# Mutating a minibinder against TnpV

The target was the TnpV protein from Coriobacteriia, possibly just one domain of it. Its binding site lay on helices and combined polar and charged side chains with a hydrophobic patch.

Target sequence: MAVLKQPYTGVRGMRYQFMLDNLPEKVAELKASGETESYLEQIETAYRNRISELTPGCMKSCGATPELRSSDLPSFIKKANSAEAMATEIAIKEIIEAM

Starting 68-residue minibinder: SLAERRARLARELRPVIASYVADLRRLRASGAPDAEEKYELLLNFLHLQARASPVYRRVFEEESARAQ

This is the structural model for those sequences.
């Protein structure tokens, strides 16, 4: 079994690996056009922006509210971090693992 | 478009980030025993958000400058 080597780390590596596993023709197209790097940059930007877009709604769902922020800042931070994790999970499914 | 999505995100983040910056100012001016600890907690939280998102970072920098 050949060890798959990919030069990308972080979010770009996650997308590239997903495409190798599930969308090999897309990988071939990107290589042929020389657009792999530009594409992965666009994916990372979309991913990070999507998390920021989702986080306020996830914060409301987790109870990370302005009222809690005023009354118990440590608890607010904990819930806000949980909300970001939720937003991250959604963004991974929507953007990184997009067929 | 990507530019339109970035602009919408910045508009949505601005009031929230402005309120965080206002909280930092209030904590800095406070004499409460836990104000310094709360300031550091909130500031670190904001830095982590700004590191994760260029749009968030830009708005945070703008609001911080306005609060000077």
């Amino acid at each position: 079994m050949a060890v798959l080597k990919q030069p990308y780390t972080g979010v770009r590596g996650m997308r590239y690996q997903f495409m190798l596993d599930n969308l090999p023709e897309k990988v071939a197209e990107l290589k042929a056009s020389g657009e792999t790097e530009s594409y992965l940059e666009q994916i990372e930007t979309a991913y990070r922006n999507r998390i920021s877009e989702l986080t306020p709604g996830c914060m409301k769902s987790c109870g990370a509210t302005p009222e809690l922020r005023s009354s118990d800042l440590p608890s607010f931070i904990k819930k806000a971090n949980s909300a970001e994790a939720m937003a991250t999970e959604i963004a991974i499914k929507e953007i990184i693992e997009a067929m | 478009s990507l530019a339109e999505r970035r602009a919408r995100l910045a508009r949505e983040l601005r009031p929230v980030i402005a309120s965080y910056v206002a909280d930092l100012r209030r904590l800095r001016a406070s004499g409460a025993p836990d104000a310094e600890e709360k300031y550091e907690l909130l500031l670190n939280f904001l830095h982590l958000q700004a590191r994760a998102s260029p749009v968030y970072r830009r708005v945070f920098e703008e609001e911080s400058a306005r609060a000077q």

At the start, the binder's first helix ran past target Asn49, Ser52 and Glu53 and on to Arg69 and Phe76. Its second helix met target Leu73, Ile77, Ala80 and Glu84. All structures and effects on binding described here were computed, not measured. Each trial made a mutation in the best design so far, called the incumbent, and was judged against it.

1. D23Y scored far below the starting design. Binder Asp23, in the first helix, had formed a salt bridge with target Arg69, which a bulky, neutral tyrosine cannot do. That loss was a plausible cause, although the variant could not be placed reliably on the target.

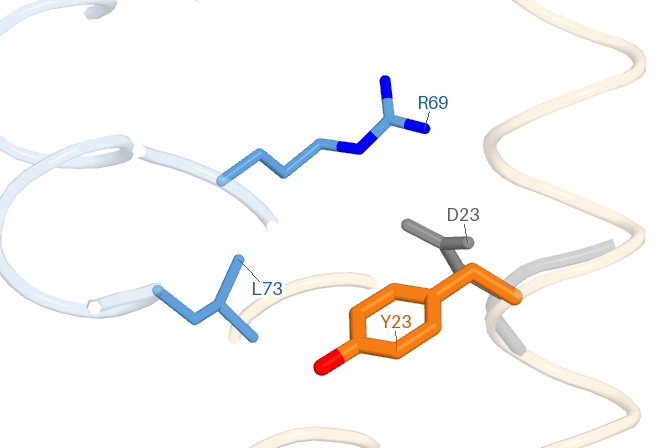
D23Y laid onto the earlier pose, with the old side chain in gray, the new one in orange, and target Arg69 and Leu73 in blue. Only one of the repeated predictions is pictured each time, with dashes for its possible hydrogen bonds; the discussion ignores those that don't recur across predictions.

2. L2E was predicted to improve binding and became the incumbent. At the start of the binder's first helix, leucine had made no lasting contact, whereas glutamate hydrogen-bonded to target Asn49. A carboxylate can accept a hydrogen bond from an amide, which probably made an idle position useful.

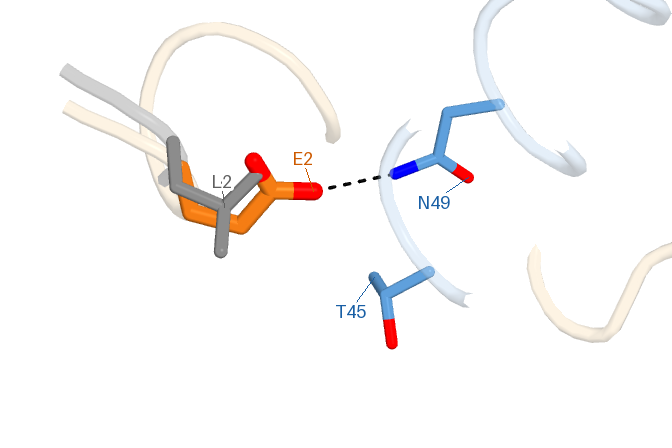
L2E beside target Thr45 and Asn49.

3. S53L scored about level with the incumbent and was not kept. In a binder loop, Ser53 had hydrogen-bonded to target Ser52; leucine rested against target Ile51 instead. Contacts also appeared elsewhere, including a salt bridge from binder Arg8 to target Glu53, so gains and losses may have cancelled.

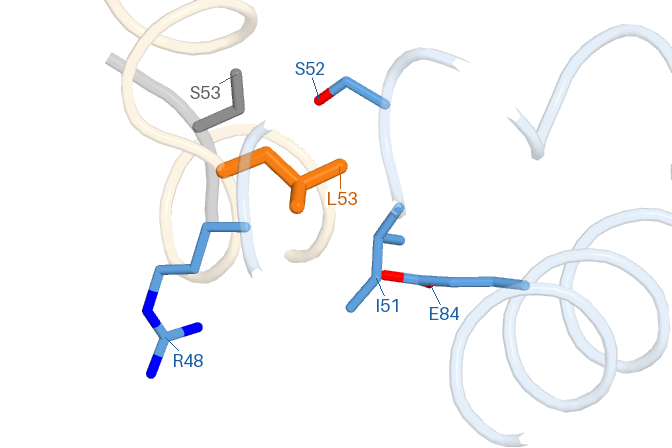
S53L among target Arg48, Ile51, Ser52 and Glu84.

4. S53T left predicted binding essentially unchanged, so serine stayed. Threonine, which also carries a hydroxyl, preserved the hydrogen bond to target Ser52. It added another to the backbone of target Arg48, with no evident benefit.

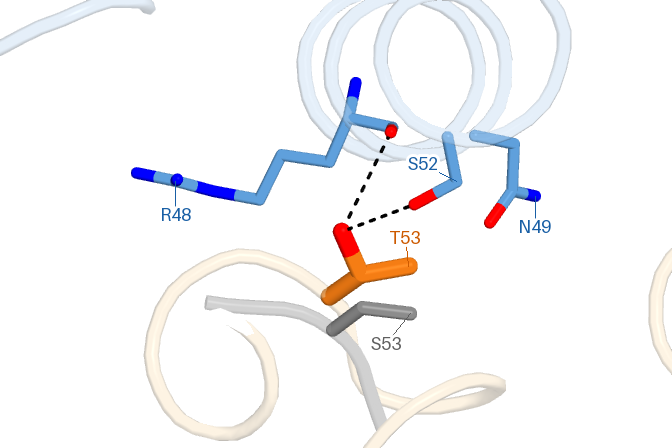
S53T with target Arg48, Asn49 and Ser52.

5. Y20Q made the design far less likely to bind, by the model. Binder Tyr20, in the first helix, had lain against target Arg69 and Phe76, and the variant had no dependable docked structure. Glutamine presumably could not replace the broad ring face that suits both arginine and aromatic neighbours.

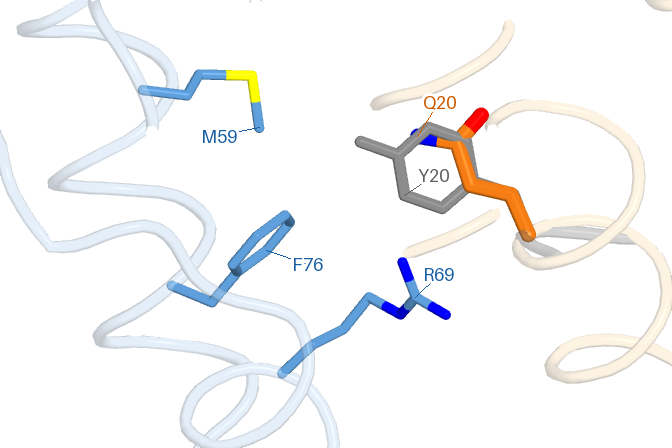
Y20Q overlaid on the earlier pose, near target Met59, Arg69 and Phe76.

6. Y20F scored below the incumbent. Phenylalanine still lay against target Arg69 and Phe76, which may be why it cost less than glutamine. The missing hydroxyl apparently mattered too, though the contacts did not show how.

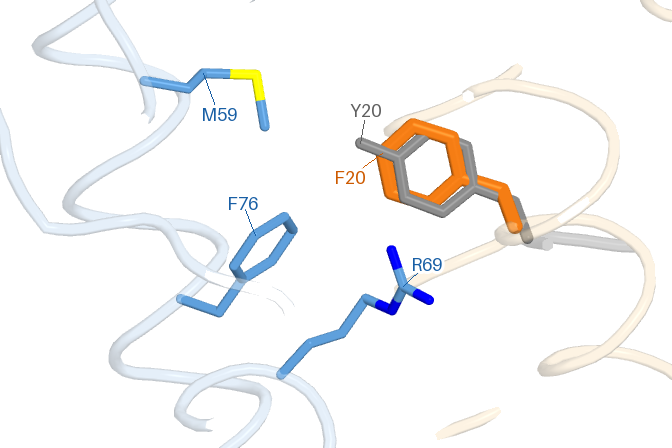
Y20F near target Met59, Arg69 and Phe76.

7. R6E was predicted to improve binding greatly and was carried forward with L2E. Binder Arg6 had only grazed target Asn49, while glutamate both packed against it and hydrogen-bonded to it. Neighbouring binder Arg5 also settled against that asparagine, although binder Ser53 lost its bond to target Ser52. The closer fit probably helped, as might the removal of a positive charge from the region facing target Arg50.

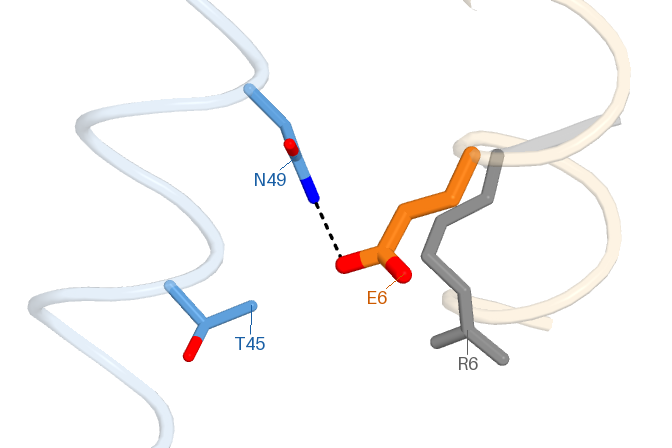
R6E beside target Thr45 and Asn49.

8. D23Y, tried on the new incumbent, again scored far below it. The variant once more lacked a trustworthy pose. The added contacts at target Asn49 seemingly could not make up for replacing the aspartate that paired with target Arg69.

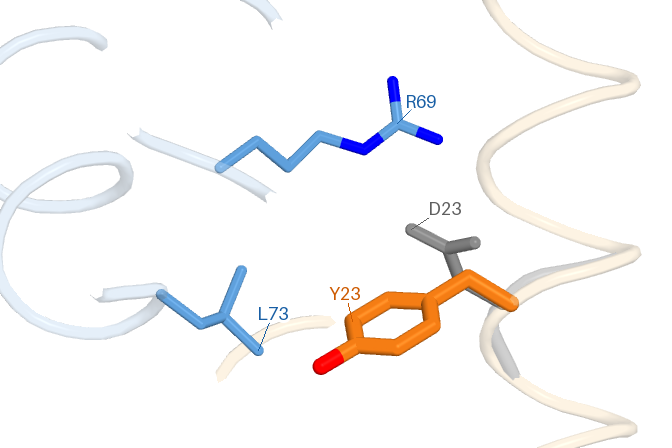
D23Y superimposed on the earlier pose, with target Arg69 and Leu73.

9. L27W was about as likely to bind as the incumbent, by the model, and was set aside. Binder Leu27, in the first helix, had no consistent partner, and the larger tryptophan reached target Leu73. Extra hydrophobic contact at this spot appeared to add little.

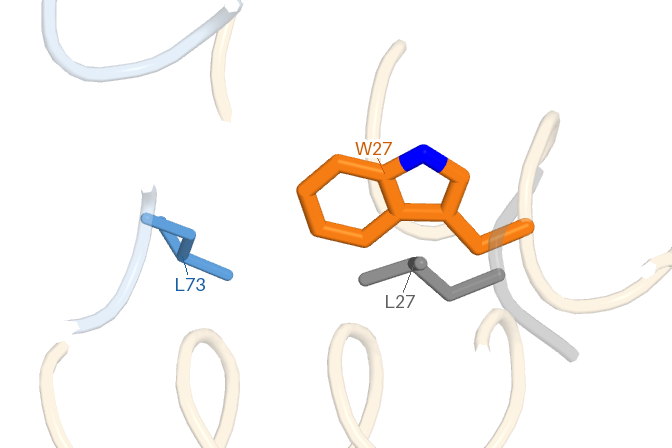
L27W and target Leu73.

10. D23E was predicted to impair binding. Glutamate kept the negative charge, yet the salt bridge to target Arg69 dwindled to a glancing contact. Binder Ser53 regained its hydrogen bond without rescuing the design. The pairing with arginine seemed to depend on aspartate's shorter reach as well as its charge.

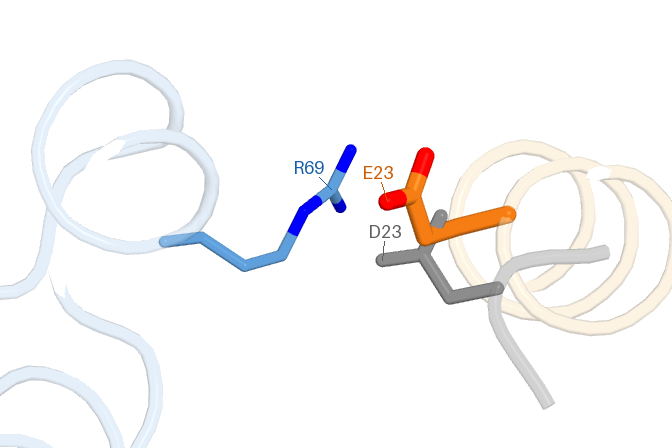
D23E and target Arg69.

11. P54E made no real difference to the prediction, and the incumbent stood. Binder Pro54, in the third helix, had just brushed target Arg48. Glutamate could in principle have paired with that arginine but found no stable partner.

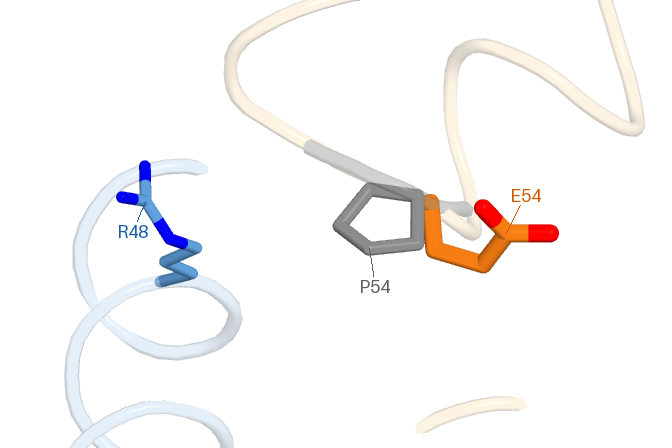
P54E with target Arg48.

12. P54Q also scored on a par with the incumbent and was dropped. Glutamine made no persistent target contact, and as with P54E, binder Ser53 recovered its bond to target Ser52. Together, the two results suggested that binder position 54 contributed little.

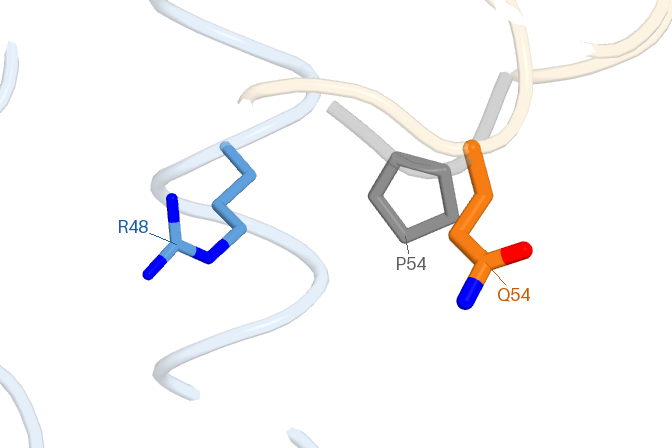
P54Q with target Arg48.

13. With R5E, the design was much less likely to bind, by the model. Binder Arg5 had packed against target Asn49 and Glu53 and formed a salt bridge with the latter, despite lying near the like charge of target Arg50. Glutamate held none of these contacts, and binder Glu2 and Glu6 each lost an interaction with target Asn49. Binder Glu12 also ended up near target Glu53. That acidic target residue probably needed a positive partner, even though glutamate had helped right next door on the binder.

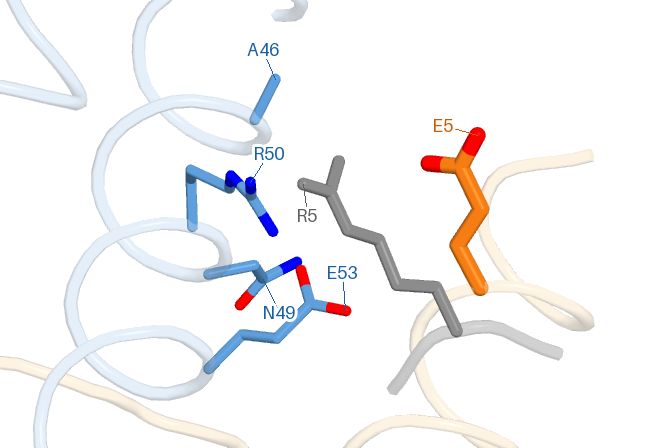
R5E among target Ala46, Asn49, Arg50 and Glu53.

14. K38I was predicted to impair binding severely. Binder Lys38, in the second helix, had leaned on target Leu73; isoleucine met target Pro74 instead, and the binder shifted. New packing formed at target Ile77 and Lys78, but binder Glu2 and Arg5 lost contacts with target Asn49. The hydrophobic replacement may have favored a position that served the first helix poorly.

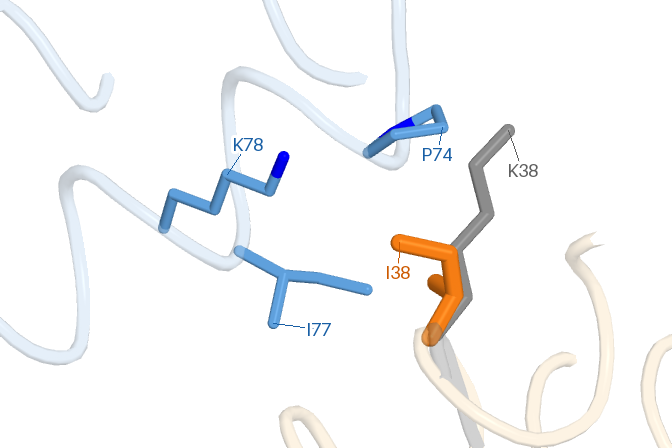
K38I with the old binder laid onto the new pose, near target Pro74, Ile77 and Lys78.

15. Q49I neither improved nor impaired predicted binding appreciably and was not adopted. Binder Gln49, in the second helix, had hydrogen-bonded to target Glu84, which isoleucine scarcely reached. Either that bond was worth little, or its loss was offset as binder Ser53 bonded to target Ser52 and binder Pro54 packed against target Arg48.

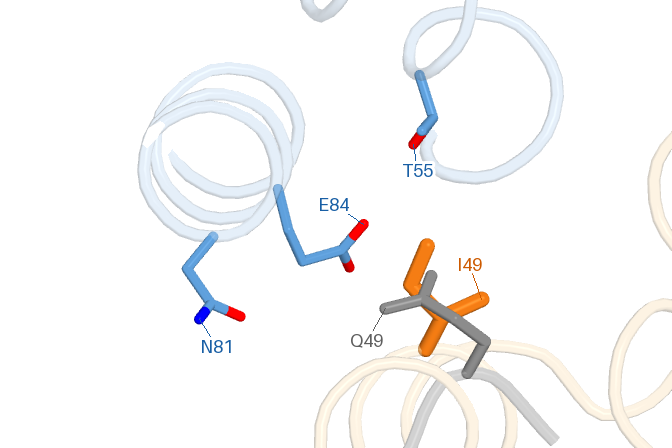
Q49I near target Thr55, Asn81 and Glu84.

16. S19T scored much the same as the incumbent, which stayed in place. Binder Ser19, in the first helix, had made both side-chain and backbone hydrogen bonds to target Arg69. Threonine retained the side-chain bond, so either small hydroxyl residue seemed adequate.

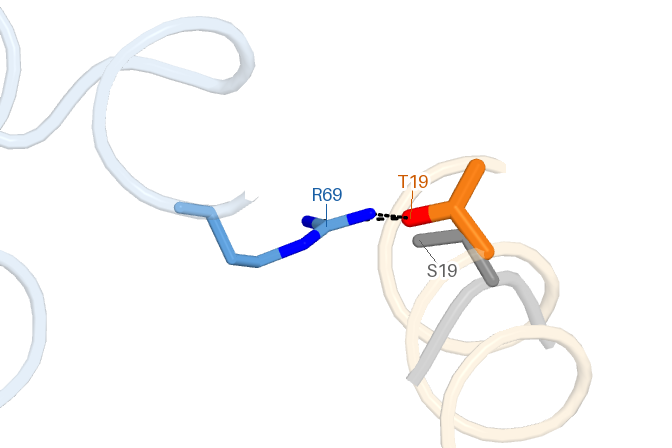
S19T beside target Arg69.

17. K38F left the design less likely to bind, by the model. Phenylalanine traded lysine's contact with target Leu73 for packing against target Pro74, Ile77 and Lys78. As with isoleucine, the pose moved and binder Glu2 and Arg5 lost contacts with target Asn49. The ring's broader packing may explain the smaller penalty.

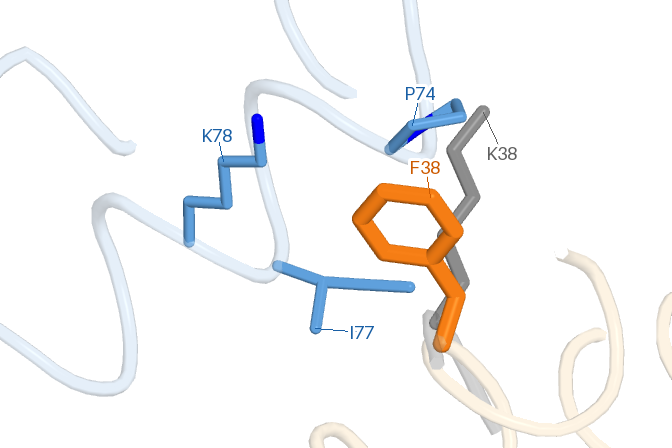
K38F with the old binder overlaid on the new pose, alongside target Pro74, Ile77 and Lys78.

18. Q49R scored above the incumbent and replaced it. Where glutamine had offered target Glu84 a hydrogen bond, arginine formed a salt bridge and also bonded to the backbone of target Ala80. Binder Phe45 gained packing against target Phe76, and binder Ser53 regained its hydrogen bond. Arginine's length and positive charge probably supplied what glutamine and isoleucine could not.

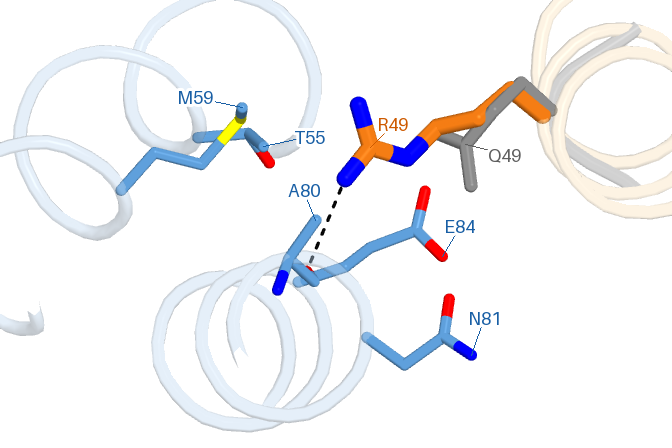
Q49R among target Thr55, Met59, Ala80, Asn81 and Glu84.

19. S53P was predicted to impair binding and was discarded. Lacking a hydroxyl, proline kept only a faint contact with target Ser52. Adjacent binder Ala52 lost its backbone hydrogen bond to target Arg48, perhaps because proline constrained the loop. New packing between binder Leu42 and target Leu73 did not compensate.

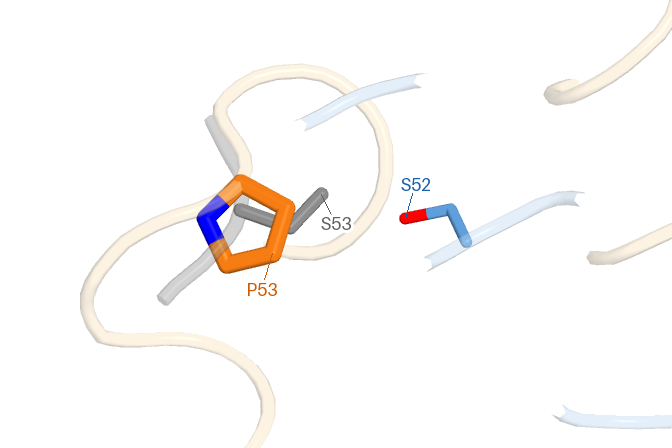
S53P beside target Ser52.

The best design overall was L2E/R6E/Q49R. It scored far above the start, and its interface was predicted with confidence.

Final sequence: SEAEREARLARELRPVIASYVADLRRLRASGAPDAEEKYELLLNFLHLRARASPVYRRVFEEESARAQ

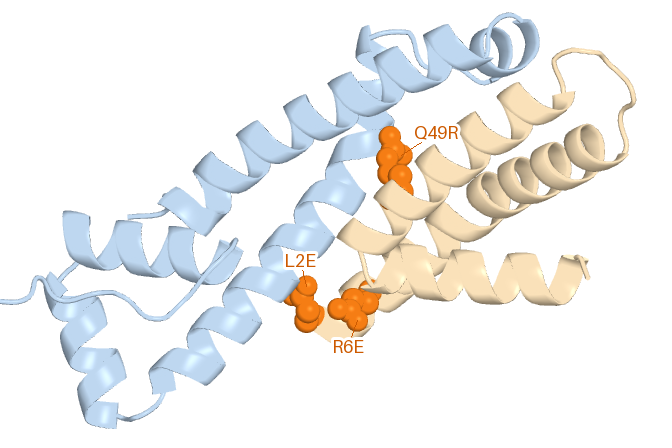
The final complex, with the target in pale blue, the binder in pale orange and the L2E/R6E/Q49R side chains as orange spheres.

For this target, the predictions favored polar side chains matched to particular partners. Early in the binder's first helix, that meant Glu2 and Glu6 hydrogen-bonding to target Asn49, with binder Arg5 kept positive for target Glu53. Further along, they favored binder Tyr20 against target Arg69 and Phe76, and the short acidic Asp23 paired with the same arginine. In the second helix, they favored binder Lys38 beside target Leu73 and binder Arg49 opposite target Glu84. Binder Arg8, Leu9 and Phe45 also sat in the final interface but were never mutated.

The predictions went against reversing the charge at binder position 5, removing the ring or hydroxyl at 20, enlarging the side chain at 23, putting isoleucine or phenylalanine at 38, and putting proline at 53. The mutations tried at binder positions 19, 27 and 54 were tolerated without gain. No switch to a more hydrophobic residue improved predicted binding; every gain came from a charged side chain that found a suitable polar partner.